The target is a single-stranded DNA-binding protein from Thermomonas. Its site has an exposed hydrophobic patch, formed by a tryptophan and an isoleucine with several lysines nearby, and a second patch that mixes tyrosine, serine, methionine and arginine.

Target sequence: MKLQIEITATTATTKSGTTKAGKPWQIIEQGGMVTFPNGERRRSSLQLEADAPDLQPGIYEPKDDALYPGDFGSVQISMRAKNWQRVDSKSAGK

The starting design is a helical minibinder of 72 residues: SNLSRSEKIAIIKFLLRKVRQNPEYAELADSLLDMVNQASYNEEDDPKLMLLFEIAEDLYDDVIEEEAEEQQ

Computed backbone of the complex, before any changes:
Amino acid sequence: MKLQIEITATTATTKSGTTKAGKPWQIIEQGGMVTFPNGERRRSSLQLEADAPDLQPGIYEPKDDALYPGDFGSVQISMRAKNWQRVDSKSAGK
Amino acid sequence: SNLSRSEKIAIIKFLLRKVRQNPEYAELADSLLDMVNQASYNEEDDPKLMLLFEIAEDLYDDVIEEEAEEQQ
Repeated sequence: MKLQIEITATTATTKSGTTKAGKPWQIIEQGGMVTFPNGERRRSSLQLEADAPDLQPGIYEPKDDALYPGDFGSVQISMRAKNWQRVDSKSAGK
Repeated sequence: SNLSRSEKIAIIKFLLRKVRQNPEYAELADSLLDMVNQASYNEEDDPKLMLLFEIAEDLYDDVIEEEAEEQQ
């Protein structure tokens, strides 16, 4: 069983603000449901780069470069959309 | 400036986990925790990490102020 996220939102959403020091920030995410290998599903999202187009709704899987080592040998997974690829029939050819 | 990179990351995560306990902020805190993990792995420079630190501190302060006001 593979780790998959089903992007269900048709558009990305932006969370933004300004720190007390005056620095602006923003987070651009597109929502969906992640399915873990044990069958559990949780709300989740993929983070978009500022200049990236919205994702097409569909099923995504992590690319090899989504996996990276964390502190003390932990395994981490990137939630950036650029590290995931669409795998349902429309994108399966690439 | 006296804190190591790893100490800064640990503090940011600690603050965001406290913020996460408040339902109003939980989704935002989760998104920021993901950004901290990304910044840690990519060895992103001090300005990006310090921005995340400032965001975490501000959110933590807001949660504490809300909790204090509710007790009055």

The binder meets the site with its second and third helices. All structures and binding effects described here are computed, and none is an experimental measurement. Each variant is built on the baseline, the best design so far, and compared with it.

## Variant 1

The swaps are L32F, Q38E and I55V. Binder Leu32 rests on target Ile27 and binder Ile55 on target Trp25, while binder Gln38 hydrogen-bonds to target Ser78 and lies against Arg80.

Predicted binding is improved, and this variant becomes the baseline. Phe32 spans target Trp25 and Ile27, and Val55 still touches the tryptophan. Glu38 keeps the old contacts, reaches target Tyr68 and forms a salt bridge with Arg80. Broader hydrophobic cover and the charge pair may both contribute.

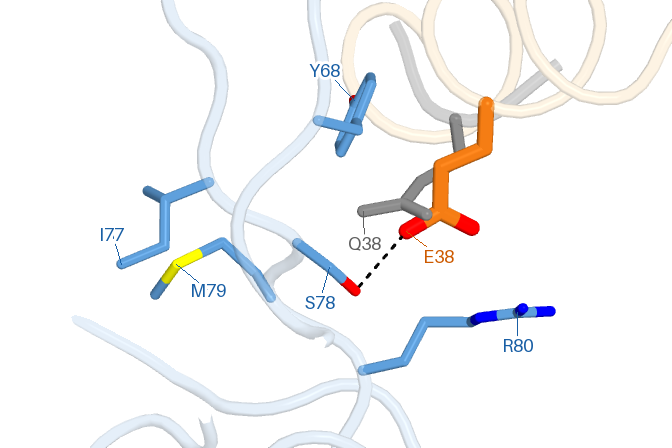
Q38E beside target Tyr68, Ser78 and Arg80, with the old side chain in gray, the new one in orange and target residues in blue. Only one of the repeated predictions is pictured each time, with dashes for its possible hydrogen bonds; only those that persist from model to model count as bonds in the text.

## Variant 2

This variant combines Y41L, N42I and M50W. Binder Tyr41 lies against target Tyr68 and Pro69, whereas binder Asn42 and Met50 only graze target Arg80 and Lys23, respectively.

It comes out behind in the prediction. Leu41 retains target Tyr68 but loses Pro69, and neither Ile42 nor Trp50 finds a steady partner. The smaller footprint at position 41 is a plausible cause.

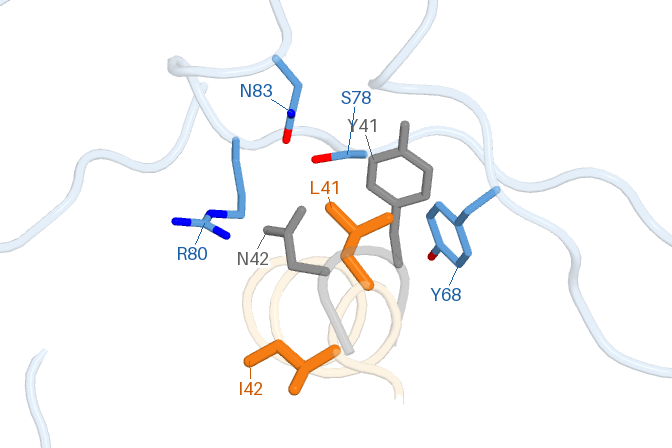
Y41L and N42I near target Tyr68, Ser78 and Arg80, with the old binder overlaid on the new pose.

## Variant 3

N37F and E38D alter neighbors on helix 2. Both original residues touch target Tyr68, and Glu38 also bonds to target Ser78 and Arg80.

The calculation strongly disfavors the pair. The binder cannot be placed reliably on the target, so there are no contacts to explain the result or to single out either swap.

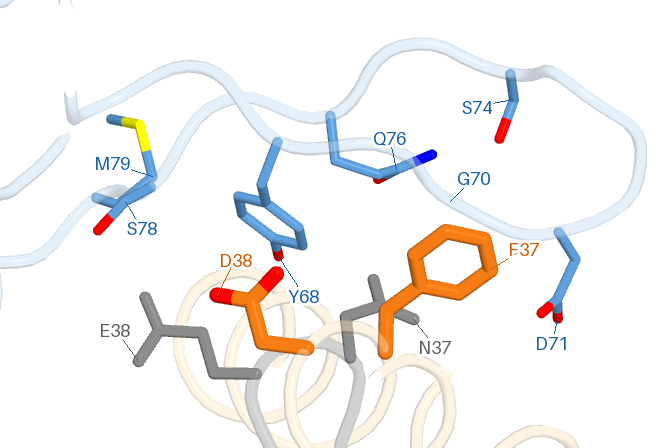
E38D and N37F near target Tyr68, Gln76 and Ser78, with the variant overlaid on the earlier design's pose.

## Variant 4

Here E38D comes with D34N and N42Y. Binder Glu38 engages target Tyr68, Ser78 and Arg80. Binder Asp34 only brushes target Gln47, Tyr68 and Met79, and Asn42, in the binder's loop, hardly reaches target Arg80.

Predicted affinity is higher, and all three swaps enter the baseline. Asn34 settles against target Met79. Asp38 hydrogen-bonds to target Tyr68 and Ser78, though the salt bridge is gone. Tyr42 lies across target Tyr68, Ser78 and Arg80 and hydrogen-bonds to the Asp65 backbone. This denser network probably underlies the gain. It also suggests that variant 3 suffers from N37F, or that Asp38 needs its new neighbors.

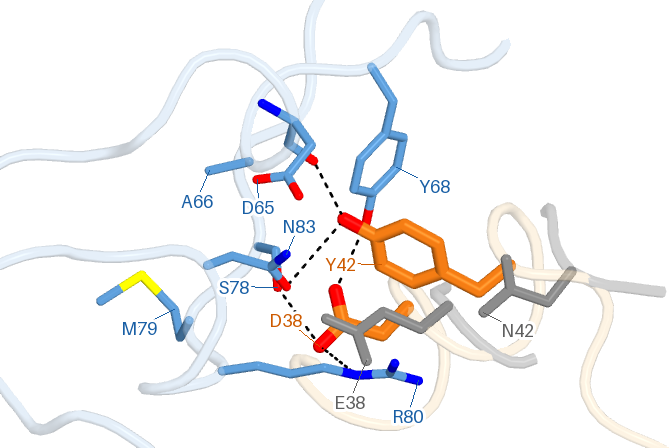
E38D and N42Y among target Asp65, Tyr68, Ser78 and Arg80.

## Variant 5

Y41F and Y42M replace adjacent binder tyrosines. The first touches target Tyr68 and Pro69, and the second target Asp65, Tyr68, Ser78 and Arg80.

The swaps are predicted to impair binding. Phe41 only skims target Arg80, and Met42 has no lasting contact. Binder Asp38 loses a hydrogen bond to target Tyr68, although binder Ser31 gains one to target Lys15. One or both tyrosines appear to help seat this end of helix 2.

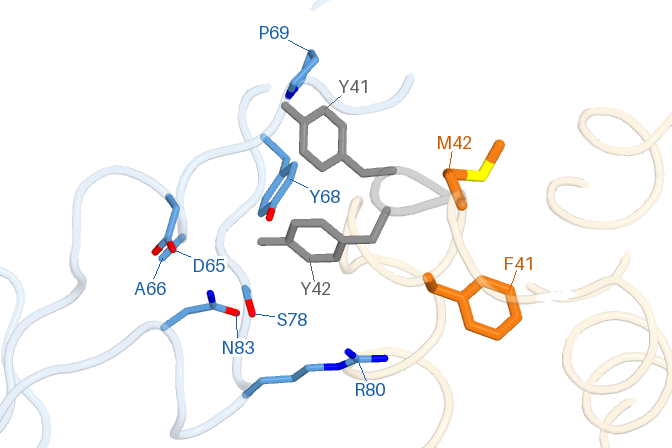
Y42M and Y41F with target Asp65, Tyr68, Pro69 and Arg80.

## Variant 6

The swaps are F32H, Y42N and E44W. Binder Phe32 covers target Trp25 and Ile27, binder Tyr42 sits on the patch around target Tyr68, and binder Glu44 pairs with target Arg80.

Predicted binding is greatly reduced. His32 keeps only target Ile27, Asn42 disengages, and Trp44 merely grazes target Arg80. Binder Asp61 also loses its salt bridge to target Lys20. Weakening both patches at once may explain the size of the drop.

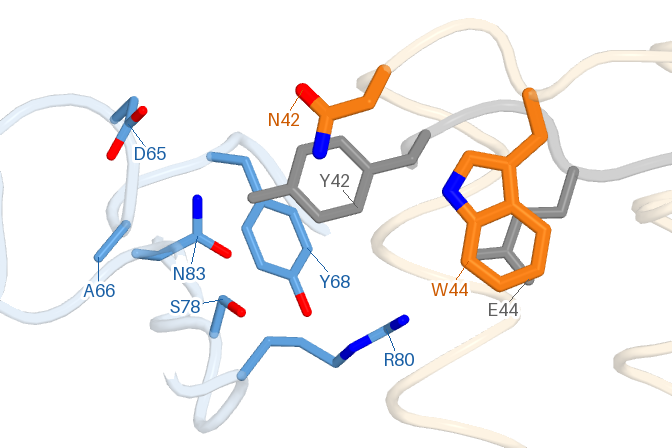
Y42N and E44W near target Asp65, Tyr68 and Arg80.

## Variant 7

Y42F and E44M are joined by L51W. Binder Tyr42 bonds to the target Asp65 backbone, binder Glu44 pairs with target Arg80, and binder Leu51 leans on target Lys23 and Trp25.

The variant falls far behind in the prediction. Phe42 touches only target Asp65, without the hydrogen bond, and Met44 cannot form a salt bridge. Gains elsewhere, including a bond from Trp51 to the target Pro24 backbone, do not compensate. The tyrosine hydroxyl may position the ring, though its effect is not isolated.

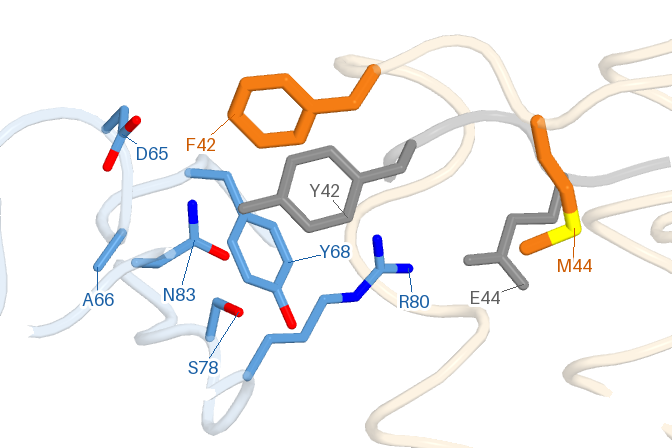
Y42F and E44M beside target Asp65, Tyr68 and Arg80.

## Variant 8

This variant carries D38E, S40A and M50E. Binder Asp38 hydrogen-bonds to target Tyr68 and Ser78. Binder Ser40 has no regular partner, and binder Met50 just brushes target Lys23.

Predicted affinity is lower. Glu38 forms a salt bridge with target Arg80 and a bond to the Met79 backbone, but gives up the hydrogen bonds to Tyr68. The other swaps change little, while binder Tyr42 slips off target Ser78. With Tyr42 present, the shorter acid seems to fit better.

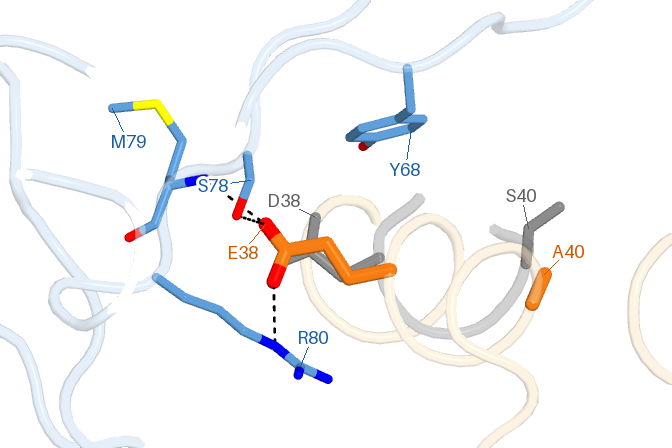
D38E and S40A with target Tyr68, Ser78, Met79 and Arg80.

## Variant 9

F32V, D38K and E54K span both contacting helices. Binder Phe32 lies on target Trp25 and Ile27, binder Asp38 meets target Tyr68, Ser78 and Arg80, and binder Glu54 bonds to target Thr19 and Lys23.

This set is heavily disfavored by the calculation. No trustworthy pose emerges, so repulsion between the new lysines and target Arg80 and Lys23 remains a chemical guess.

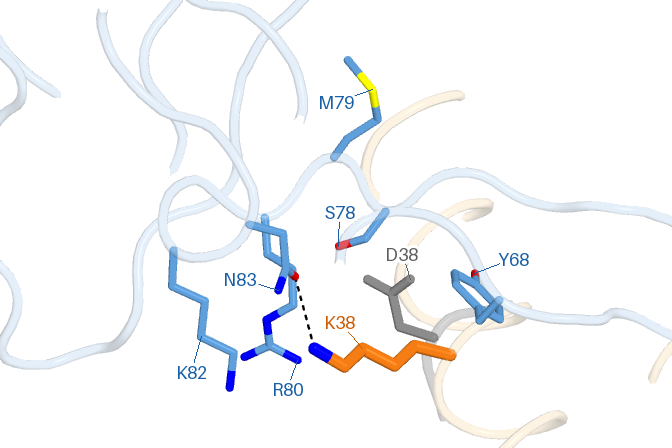
D38K near target Tyr68, Ser78, Arg80 and Lys82.

## Variant 10

E27I, E44L and E54S replace three binder glutamates, which form salt bridges with target Lys15, Arg80 and Lys23, respectively.

Predicted binding is reduced. All three bridges disappear, and Ser54 retains only a faint contact with target Thr19. Binder Ser31 and Met35 pick up hydrogen bonds, but the lost charge pairing probably outweighs them.

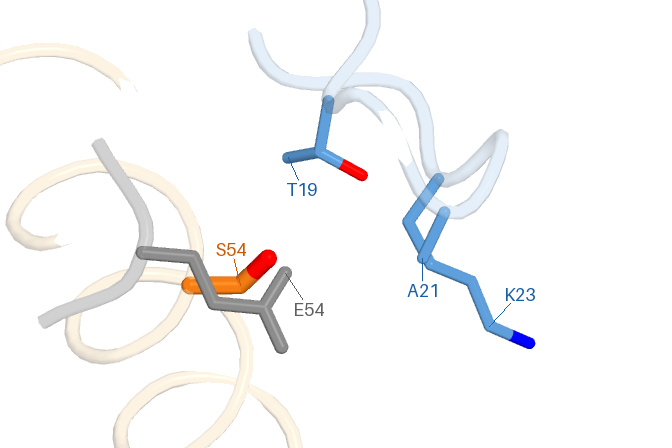
E54S beside target Thr19, Ala21 and Lys23.

## Variant 11

The swaps are S31T, E54K and D58E. Binder Ser31 contacts target Ile27, Glu29 and Gln47. Binder Glu54 engages target Thr19 and Lys23, and binder Asp58 bonds to the target Lys20 backbone.

Predicted affinity is much lower, and the pose is too uncertain to interpret. E54K is shared with variant 9, which casts suspicion on a positive charge facing target Lys23, though neither variant tests it alone.

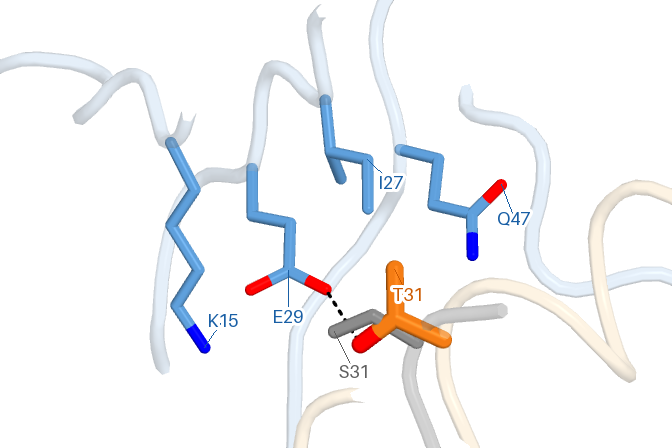
S31T among target Lys15, Ile27, Glu29 and Gln47.

## Variant 12

L28V, Y42R and D61Q come together. Binder Leu28 touches target Trp25, binder Tyr42 lies over target Tyr68, Ser78 and Arg80, and binder Asp61 pairs with target Lys20.

They are predicted to impair binding severely. Val28 leaves the tryptophan, and Gln61 loses the salt bridge. Arg42 hydrogen-bonds to target Asp65 and Asn83, but lacks the ring's packing and puts a positive charge near target Arg80. Hydrogen bonding alone may be insufficient at this position.

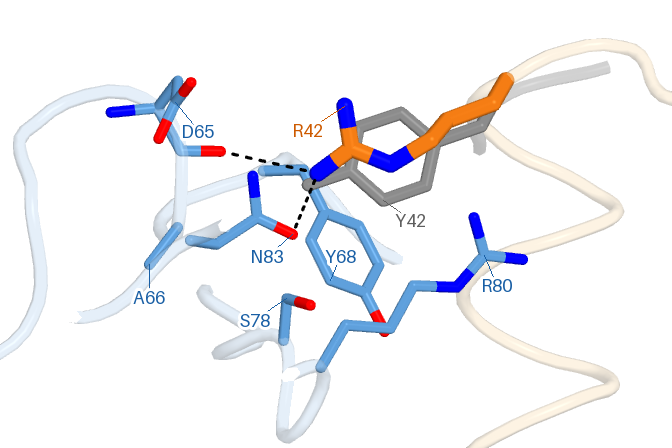
Y42R with target Asp65, Tyr68, Arg80 and Asn83.

## Variant 13

This variant has E27Q, N34Y and E54D. Binder Glu27 pairs with target Lys15, binder Asn34 rests on target Met79, and binder Glu54 bonds to target Thr19 and Lys23.

The calculation disfavors it. Tyr34 keeps the methionine contact, but Gln27 loses its charge pair. Asp54 preserves its salt bridge while dropping the hydrogen bond to target Thr19, perhaps for lack of reach. Either loss could account for the result.

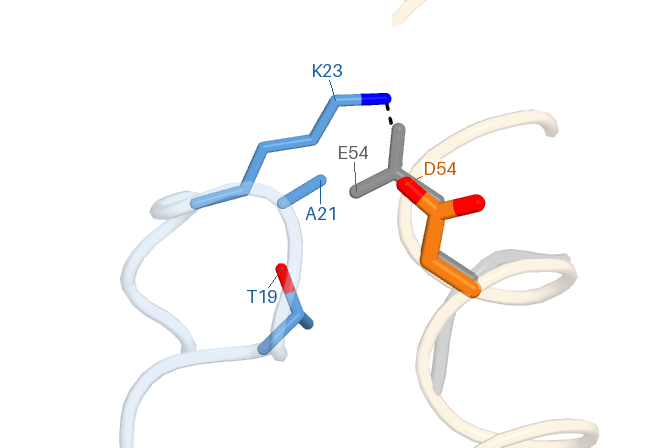
E54D near target Thr19, Ala21 and Lys23.

## Variant 14

The swaps are K13H, S31Q and N34Q. Binder Lys13 grazes target Asp71, binder Ser31 meets target Ile27, Glu29 and Gln47, and binder Asn34 touches target Met79.

Predicted binding is essentially unchanged, and the baseline stays. Gln31 hydrogen-bonds to target Lys15 and Glu29, and Gln34 remains on the methionine. His13 has no steady partner, and binder Asp38 loses its bond to target Ser78. The gains and losses may cancel.

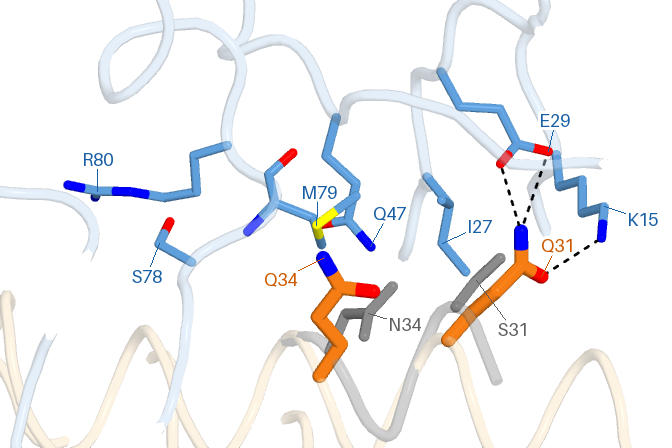
S31Q and N34Q with target Lys15, Ile27, Glu29 and Met79.

## Variant 15

L15M and D38H accompany the reversion V55I. Binder Leu15 makes no regular target contact, binder Asp38 bonds to target Tyr68 and Ser78, and binder Val55 touches target Trp25.

This one comes out behind in the prediction. Met15 and Ile55 behave like their predecessors, while His38 keeps a backbone bond to target Tyr68 but loses the other hydrogen bonds, a likely cost. Binder Leu51 also leaves target Trp25, and binder Asp61 no longer pairs with target Lys20.

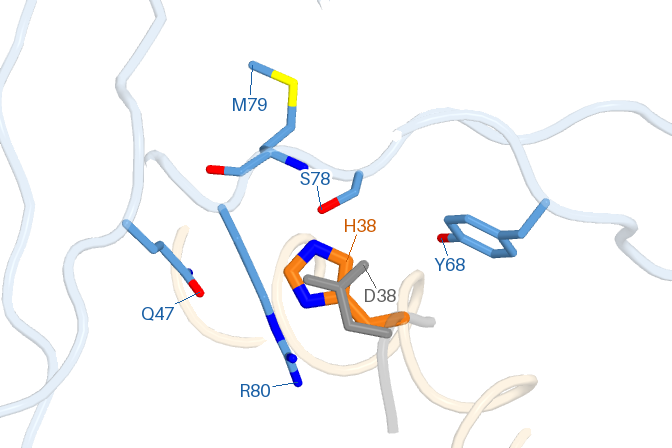
D38H among target Tyr68, Ser78, Met79 and Arg80.

## Variant 16

The swaps are M35Q and D46M. Binder Met35 rests on target Ile27, and binder Asp46, in helix 3, has no steady target partner.

The calculation favors this variant, which becomes the baseline. Gln35 only brushes target Gln26, Ile27 and Gln47, and Met46 makes no lasting contact. The contacts at these two positions do not explain the gain.

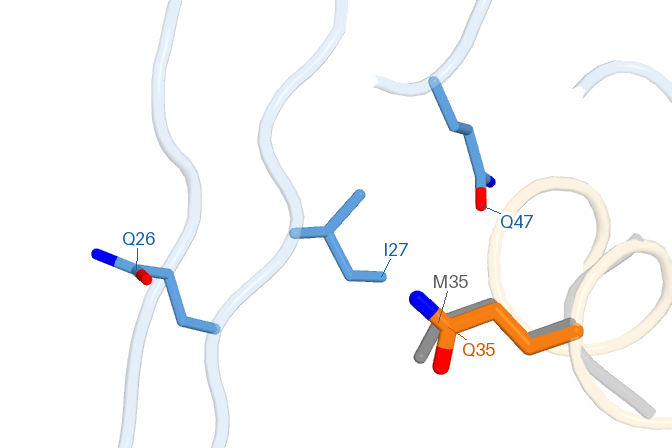
M35Q beside target Gln26, Ile27 and Gln47.

## Variant 17

K13L, D38K and L51V place one swap in each helix. Binder Lys13 now pairs with target Asp71, binder Asp38 engages target Tyr68, Ser78 and Arg80, and binder Leu51 touches target Lys23 and Trp25.

Predicted binding is sharply reduced. Leu13 loses the salt bridge, and Lys38 only skims target Tyr68. Binder Val51 and Leu28 both miss target Trp25, and binder Tyr42 comes off target Ser78 and Arg80. Charge reversal near the arginine and thinner packing on the tryptophan probably add up.

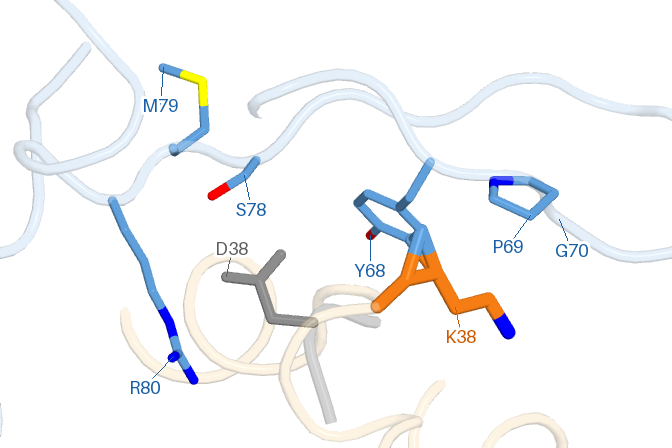
D38K with target Tyr68, Pro69, Ser78 and Arg80.

## The resulting design

Variant 16 is the best overall, far ahead of the start in the prediction and with a confidently modelled interface. It carries L32F, D34N, M35Q, Q38D, N42Y, D46M and I55V.

Final sequence: SNLSRSEKIAIIKFLLRKVRQNPEYAELADSFLNQVNDASYYEEDMPKLMLLFEVAEDLYDDVIEEEAEEQQ

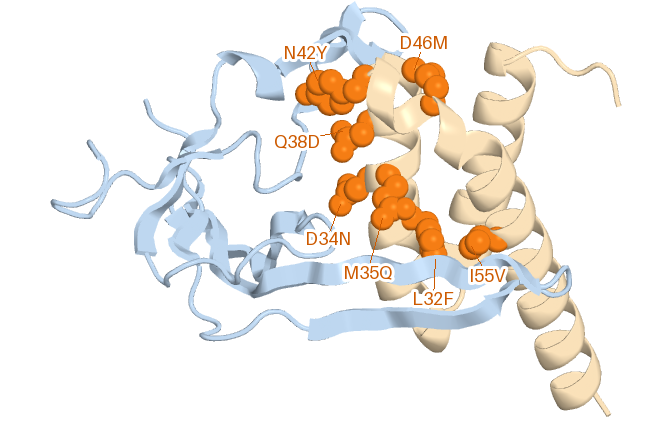
The whole final complex, with the target in pale blue, the binder in pale orange and side chains that differ from the start as orange spheres.

## What this target wants

The predictions favor a binder that holds both patches, although every variant combines swaps, so the preferences at single positions are inferred. Around target Tyr68, Ser78 and Arg80, they favor a short acid at binder position 38 together with tyrosines at 41 and 42, the latter supplying both ring packing and a hydrogen bond. Over target Trp25 and Ile27, they favor hydrophobic cover from binder Leu28, Phe32, Leu51 and Val55.

Acidic side chains suit the basic rim. In the final model, binder Glu44 and Asp45 pair with target Arg80, binder Glu54 reaches both target Thr19 and Lys23, and binder Asp58 and Asp62 meet target Lys20. Binder positions 31 and 34 appear to accept neutral polar residues of differing length.

The predictions argue against positive charge at binder positions 38, 42 and 54, replacing the tyrosines at 41 and 42, shrinking the side chains at 28, 32 and 51, and removing the acids that face the target's lysines and arginine.